Swapping side chains on a nanobody against a Paenibacillus cytochrome c

The surface this nanobody covers on Paenibacillus cytochrome c is a short helical stretch and the loops beside it, a mix of charged, small polar and hydrophobic side chains. All structures and binding outcomes here are computer predictions, with nothing measured.

Target: MTGIVLIIAAVLTGCGSSTPLDGPEDVMRIYRTSCLSCHGTELQGRVGEQTNLQQVGNRLSEEDIRTRIEQGGDIMPDFKSKLKPEEIEALAAWLADKH

Starting nanobody: QVQLQESGGGLVQPGGSLRLSCAASGRTDNILAPSWFRQAPGKEREFVATANVAIGRKFYADSVQGRFTVSRDNAKNTVYLQMNSLKPEDTAVYYCAIIREEPGGIAKEYWGQGTQVTVSS

Predicted starting complex, target first:
């Protein structure tokens, strides 16, 4: 009598996403690739206080944020040629909720 | 998991040059933001340089613009900071940092232990 033991590998679910990056996944992908080097993994800013986005919705409207992403400023590059308009709009909407 | 090891620090006269190296080991794919920071005694850590890999641009603190260059050699998994025209105010511990995209959409920041740069006349 030979017993055959089938070992079914359990599918391990991955850990959840970072809590500070809580937007739609397509927006979070854009943030990670285009924004994170200067704005940080927690929106805390890496290049000085002006890059802190943790409460940006308290000081800028969604339209102001959209315009800043499109046109850039000072040390921030413009993204009009790098991102589609709808991607910029989605980023701005997500950031506008940061209070 | 990524481990970072800086090297190349030391004592140099004003006007001199140093090249800092940061060897990365472990999971070295999907690096988003190779970066350098520094901390002088009694001061907060400050930004020096970063590269945004996705847009192909580099950013520098005003105090080092035109004198320092960040770069990466992917084949060697090494991040560099070329420092030219060094000044006494560049004296600090220099830290390598990277941000890596992890599975599950997580972005994680890794730091080295630092290397001392001393610019003394």
């Amino acid at each position: 009598m030979t017993g055959i033991v089938l070992i079914i590998a359990a599918v391990l679910t991955g850990c959840g996403s970072s809590t500070p990056l809580d937007g739609p996944e397509d927006v979070m992908r854009i943030y990670r690739t285009s924004c994170l080097s200067c704005h940080g993994t927690e929106l805390q800013g890496r290049v000085g206080e002006q890059t802190n986005l943790q409460q940006v919705g308290n000081r800028l409207s969604e339209e102001d944020i959209r315009t800043r992403i499109e046109q850039g400023g000072d040390i921030m590059p413009d993204f009009k040629s790098k991102l589609k308009p709808e991607e910029i709009e989605a980023l701005a909407a997500w950031l506008a909720d940061k209070h | 998991q990524v481990q970072l090891q800086e090297s190349g620090g030391g004592l140099v006269q004003p006007g001199g040059s140093l090249r800092l190296s940061c060897a990365a080991s472990g999971r070295t794919d999907n690096i988003l933001a190779p970066s350098w920071f520094r901390q002088a005694p009694g001061k907060e850590r400050e930004f020096v340089a970063t590269a945004n890999v996705a847009i192909g641009r580099k950013f520098y603190a005003d105090s080092v613009q035109g004198r320092f260059t960040v770069s990466r050699d992917n084949a060697k998994n090494t991040v560099y900071l070329q420092m030219n025209s060094l000044k006494p105010e560049d004296t600090a511990v220099y830290y390598c940092a990277i941000i890596r995209e992890e599975p599950g959409g997580i972005a994680k920041e890794y730091w080295g232990q630092g290397t001392q740069v001393t610019v003394s006349s």

Numbering is sequential along each chain, with no antibody scheme. Swaps are always in the binder, and each mutant is compared with the parent, the best design so far.

The first mutant combines A51G in CDR2 with G105P in CDR3. A51 grazes target S37, and the G105 backbone hydrogen-bonds to target R32. The predicted change in binding is a decrease, with no reliable pose. Glycine loosens a backbone and proline restricts it, so either could disturb its loop.

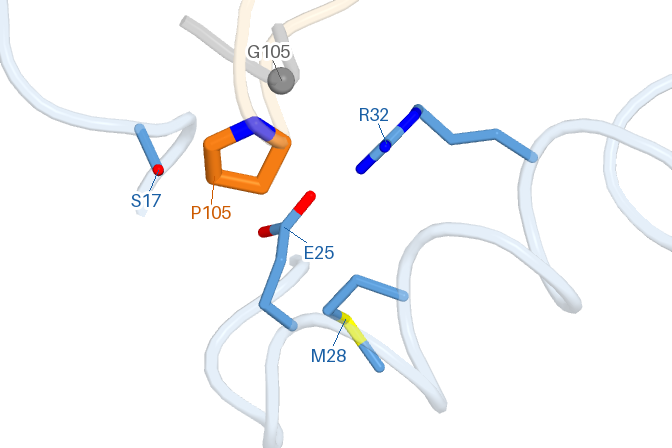
G105P laid onto the parent's pose near target E25, M28 and R32, with the old residue gray, the new one orange and the target blue. These views use one predicted model apiece and draw its polar contacts as dashes; the text counts only contacts that most of the models share.

T50Y replaces a CDR2 threonine that brushes target S37 and R46. Predicted affinity goes down. The mutant has no convincing placement, perhaps because the ring needs too much room.

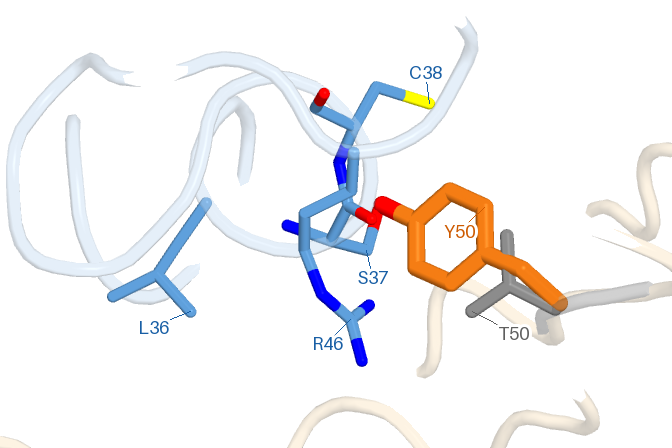
T50Y laid onto the parent's pose beside target S37, C38 and R46.

S35G removes a CDR1 serine that hydrogen-bonds to target R46. Affinity is expected to stay put, so the parent stands. Glycine makes no steady contact, which suggests this bond is dispensable.

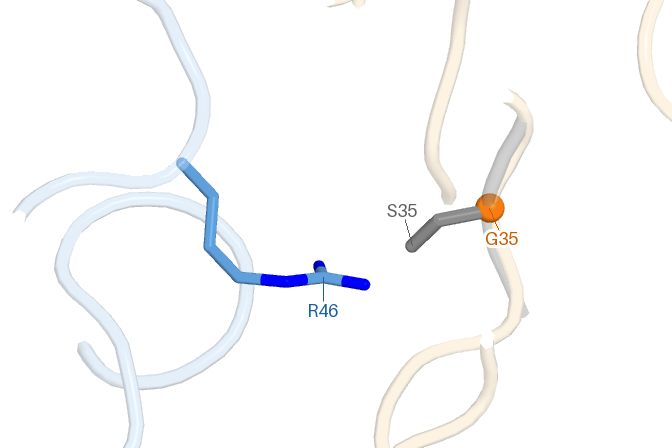
S35G beside target R46, with the old binder laid onto the new pose.

T50V comes with R57Y in CDR2, where the arginine rests on target P77. Modelled binding increases, and this becomes the parent. V50 lightly touches target S37, C38 and R46, Y57 keeps P77, and binder F59 trades target C38 for V47 and I75. Valine is a nonpolar match for threonine's shape and aromatic rings suit proline, so either swap could help.

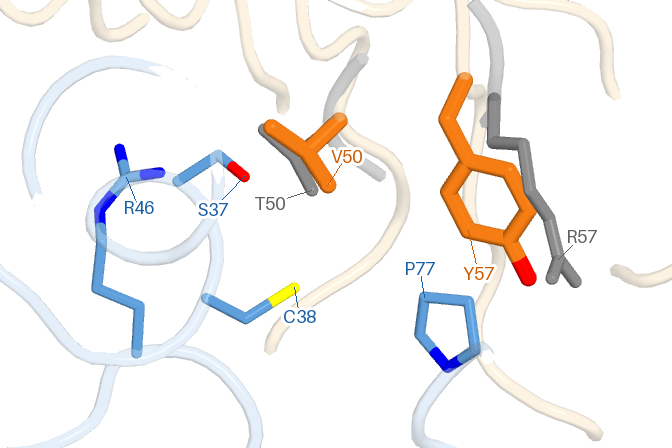
T50V and R57Y with target S37, C38, R46 and P77.

Y57R takes that ring off target P77, alongside K108E at a CDR3 position without steady contact. Predicted affinity falls. R57 only skims P77, E108 skims target T41, and binder N52 loses a hydrogen bond to the target T33 backbone. This fits a preference for tyrosine, though K108E may contribute.

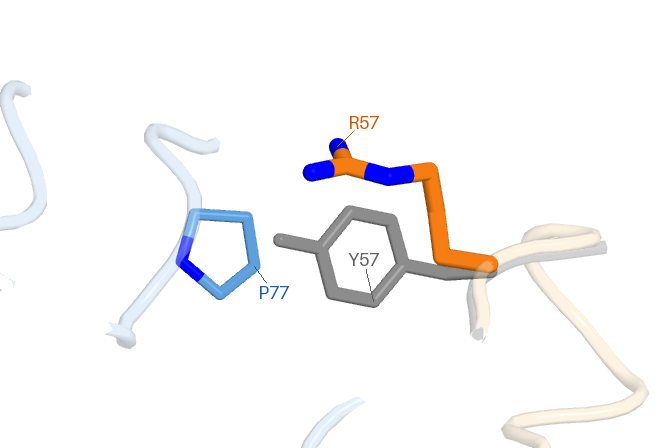
Y57R beside target P77.

A33V enlarges a CDR1 alanine lying against target S37. Affinity is expected to drop. Valine still meets S37, but binder A54 leaves target T33, so the extra bulk may nudge CDR2 aside.

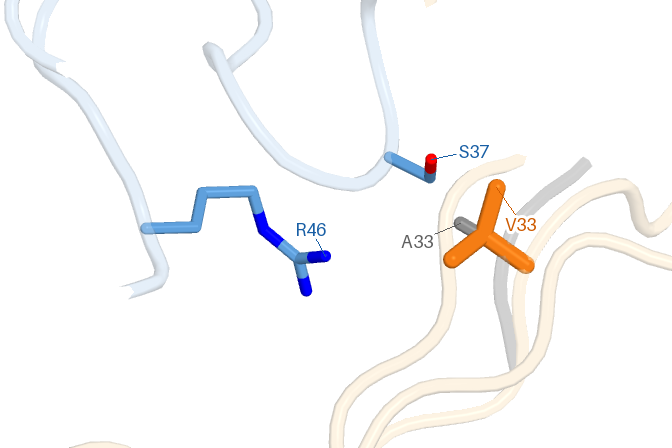
A33V with target S37 and R46.

I55L alters a CDR2 residue touching target F79. The computed change in binding is a gain, and the swap is carried forward. Leucine reaches target S34 as well as F79, while binder F59 shifts from target V47 and I75 to C38 and P77. Branching farther from the backbone may fit this spot better.

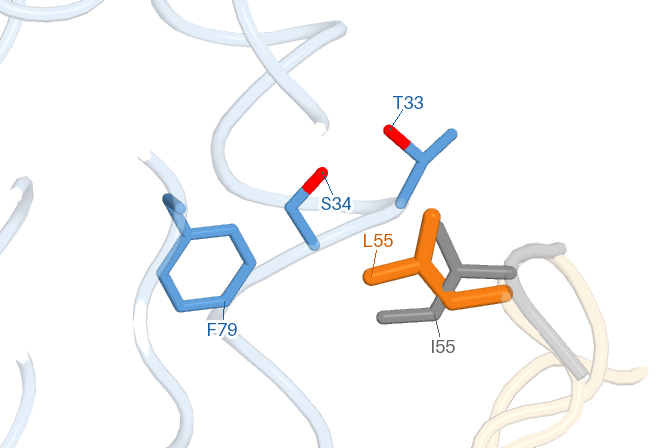
I55L with target T33, S34 and F79.

L32Y replaces a CDR1 leucine that now just brushes target R32. Predicted affinity declines. The tyrosine leans on target T33, and binder N52 loses its bond to that residue's backbone, possibly a poor trade.

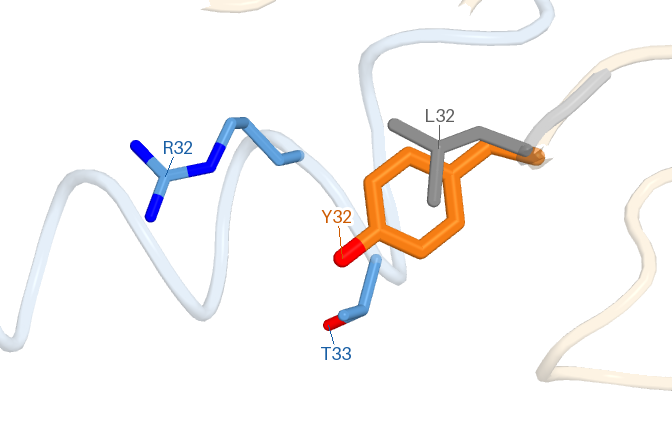
L32Y with target R32 and T33.

E101K reverses a CDR3 charge that forms a salt bridge with target R32. Binding is expected to weaken. Lysine puts a positive charge near the arginine, so repulsion likely replaces attraction. Binder L55 also loses target F79.

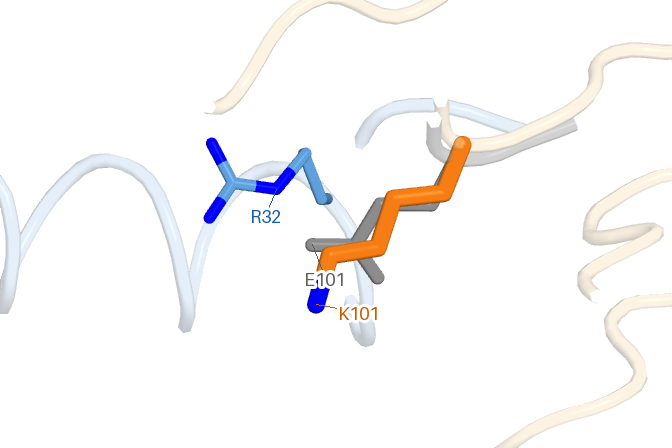
E101K beside target R32.

V50Y is paired with A107Y in CDR3. V50 lightly contacts target S37, C38 and R46, and A107 does the same with target R32, L36 and T41. The predicted result is a large loss of binding, with no dependable pose. Crowding at 50 would echo T50Y, but the second tyrosine could also be responsible.

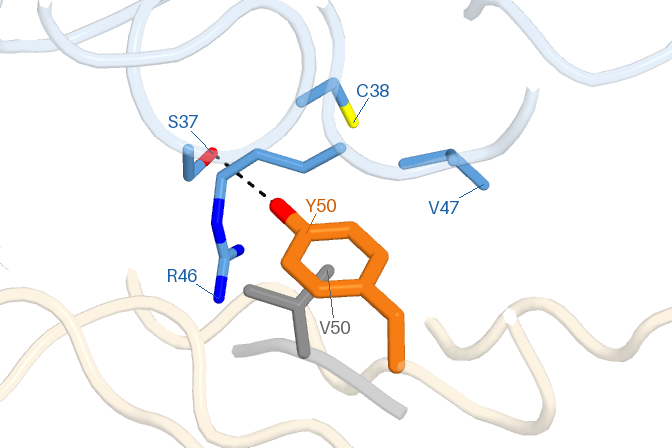
V50Y among target S37, C38, R46 and V47.

N52D and Y57R both change CDR2. N52 hydrogen-bonds to target S37 and the T33 backbone, and Y57 in this parent bonds to target K82. Modelled affinity drops sharply. D52 keeps S37 but loses T33, plausibly because aspartate cannot donate a hydrogen bond, and R57 brings a like charge near K82. Either could account for the loss.

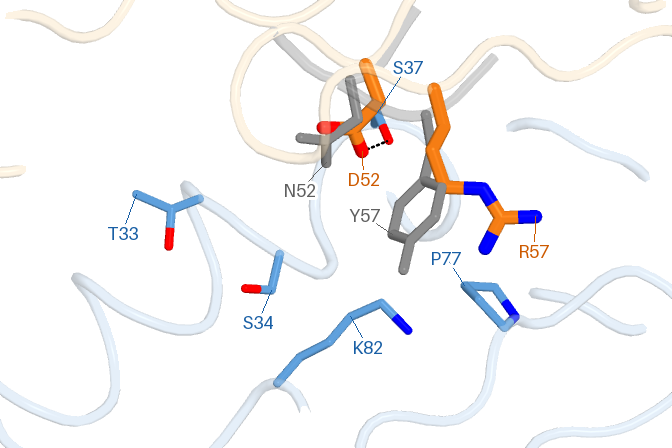
N52D and Y57R with target T33, S37, P77 and K82.

E109Y replaces the CDR3 glutamate that forms a salt bridge with target R46. Affinity is expected to fall steeply. No reliable pose emerges, suggesting that the charge pair anchors the binder or that the ring does not fit.

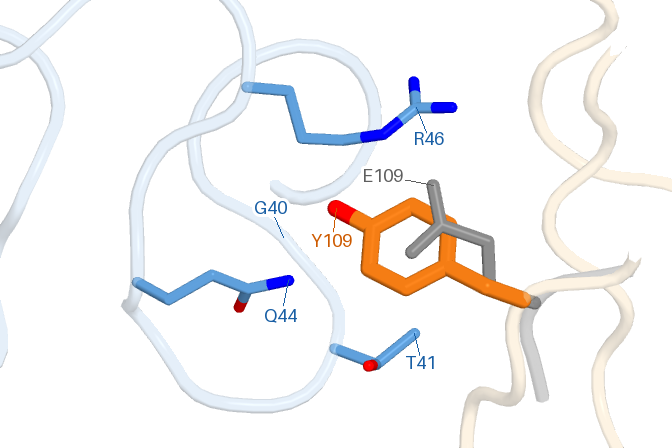
E109Y laid onto the parent's pose near target T41, Q44 and R46.

I99M changes a CDR3 isoleucine nestled against target L36, T41 and R46. The computed change in binding is a large decrease. Methionine touches the same residues, so the contacts don't explain it. Isoleucine's stiffer, branched shape may matter.

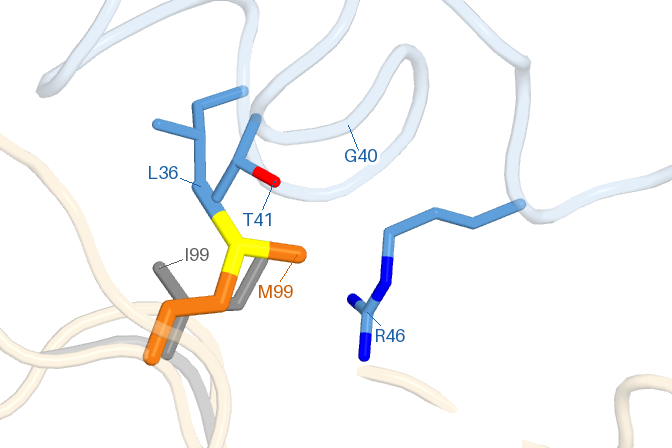
I99M with target L36, T41 and R46.

A33G and S35N alter the CDR1 contacts with target S37 and R46, respectively. Predicted affinity goes far down, and the pose becomes uncertain. Since S35G was tolerated earlier, losing the serine alone is an unlikely cause. Asparagine's bulk or the missing alanine methyl could be.

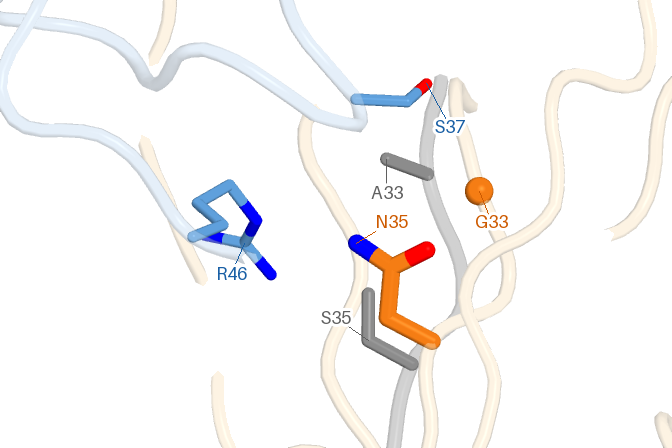
A33G and S35N with target S37 and R46.

F59I replaces a CDR2 ring sitting on target C38 and P77. Affinity is expected to rise, and this mutant becomes the parent. Isoleucine holds both contacts and adds target I75, while binder Y57 gains target F79. The ring shifted between partners in earlier mutants, and a compact branched chain may settle better.

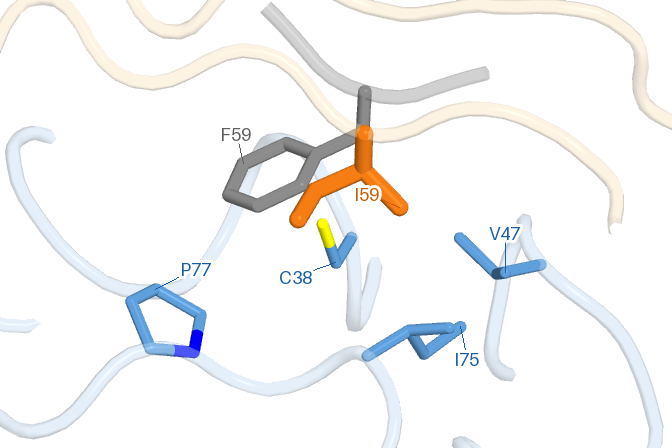
F59I with target C38, V47, I75 and P77.

I99T comes with A107W. I99 sits against target L36, T41 and R46, while A107 grazes target R32, L36 and T41. Modelled binding shows a large decrease. T99 retains only L36. W107 presses on all three of alanine's neighbours, but binder G105 loses its backbone bond to R32. A gap at 99, crowding at 107, or both could be the cause.

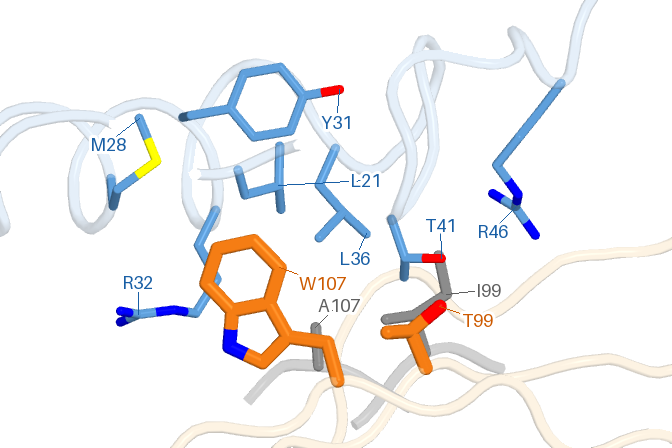
I99T and A107W with target R32, L36, T41 and R46.

P103E changes a CDR3 proline with no lasting target contact. Predicted affinity holds steady, and the parent is kept. Glutamate finds no partner either, so this position probably lies outside the interface.

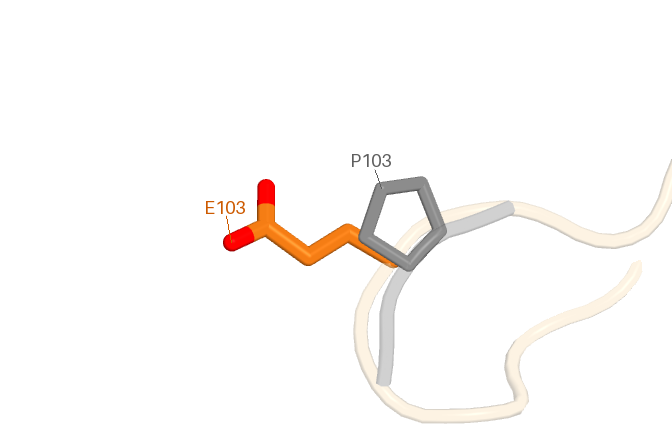
P103E, with no target residue close enough to draw.

V50M is combined with G105K. V50 now rests on target S37, and the G105 backbone bonds to target R32. Affinity is expected to decrease greatly. Both contacts survive, and K105 adds a salt bridge with target E25, but binder N52 no longer packs against S37 and binder I59 loses target C38. Methionine may crowd CDR2, or lysine may strain CDR3.

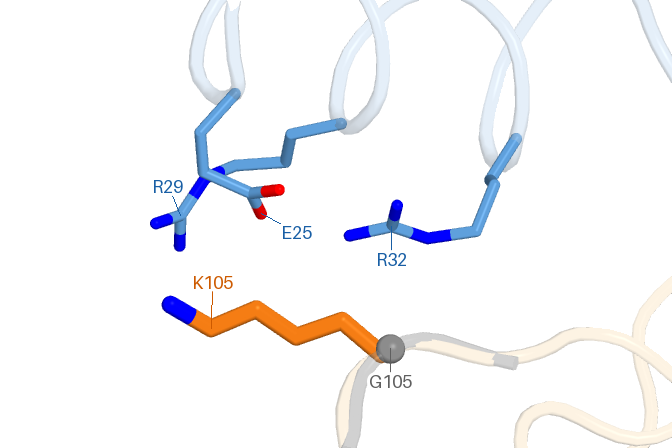
G105K with target E25, R29 and R32.

The best design carries T50V, I55L, R57Y and F59I, all in CDR2. It is predicted to bind far better than the start, with a confidently modelled interface.

Final nanobody: QVQLQESGGGLVQPGGSLRLSCAASGRTDNILAPSWFRQAPGKEREFVAVANVALGYKIYADSVQGRFTVSRDNAKNTVYLQMNSLKPEDTAVYYCAIIREEPGGIAKEYWGQGTQVTVSS

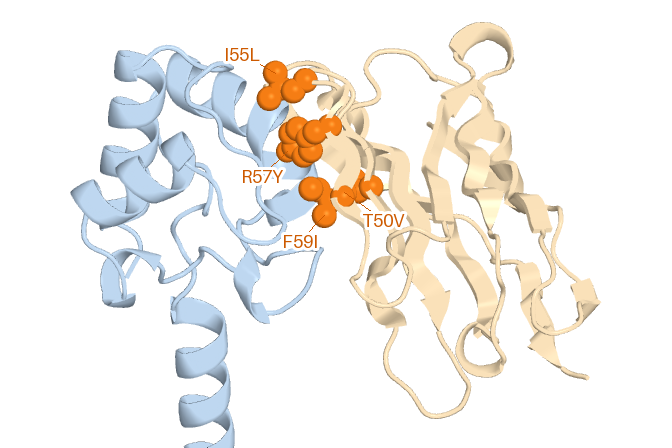
The final complex, target pale blue and binder pale orange, with the changed side chains as orange spheres.

Against this target, the predictions favor acidic partners for two arginines, with binder E101 facing target R32 and binder E109 facing target R46. Isoleucine at binder 99 fits against target L36, T41 and R46, and framework F37 and F47 also cover R46. Around target S37, they favor small residues at binder 33 and 50, here alanine and valine, plus N52 bonding to S37 and the target T33 backbone.

The target patch of C38, I75, P77 and F79 appears to want well-fitted hydrophobic side chains. Leucine at binder 55 and isoleucine at 59 each improve predicted binding alone. Tyrosine at 57, never tested alone, covers P77 and F79 and in the final model hydrogen-bonds to target S37 and the S34 backbone.

The predictions disfavor positive charge near target R32 or K82, and tyrosine at binder 32, 50 or 109. Binder G105 and A107 are safest left small, though they were only changed in pairs with other positions, while 35 tolerates glycine and 103 tolerates glutamate.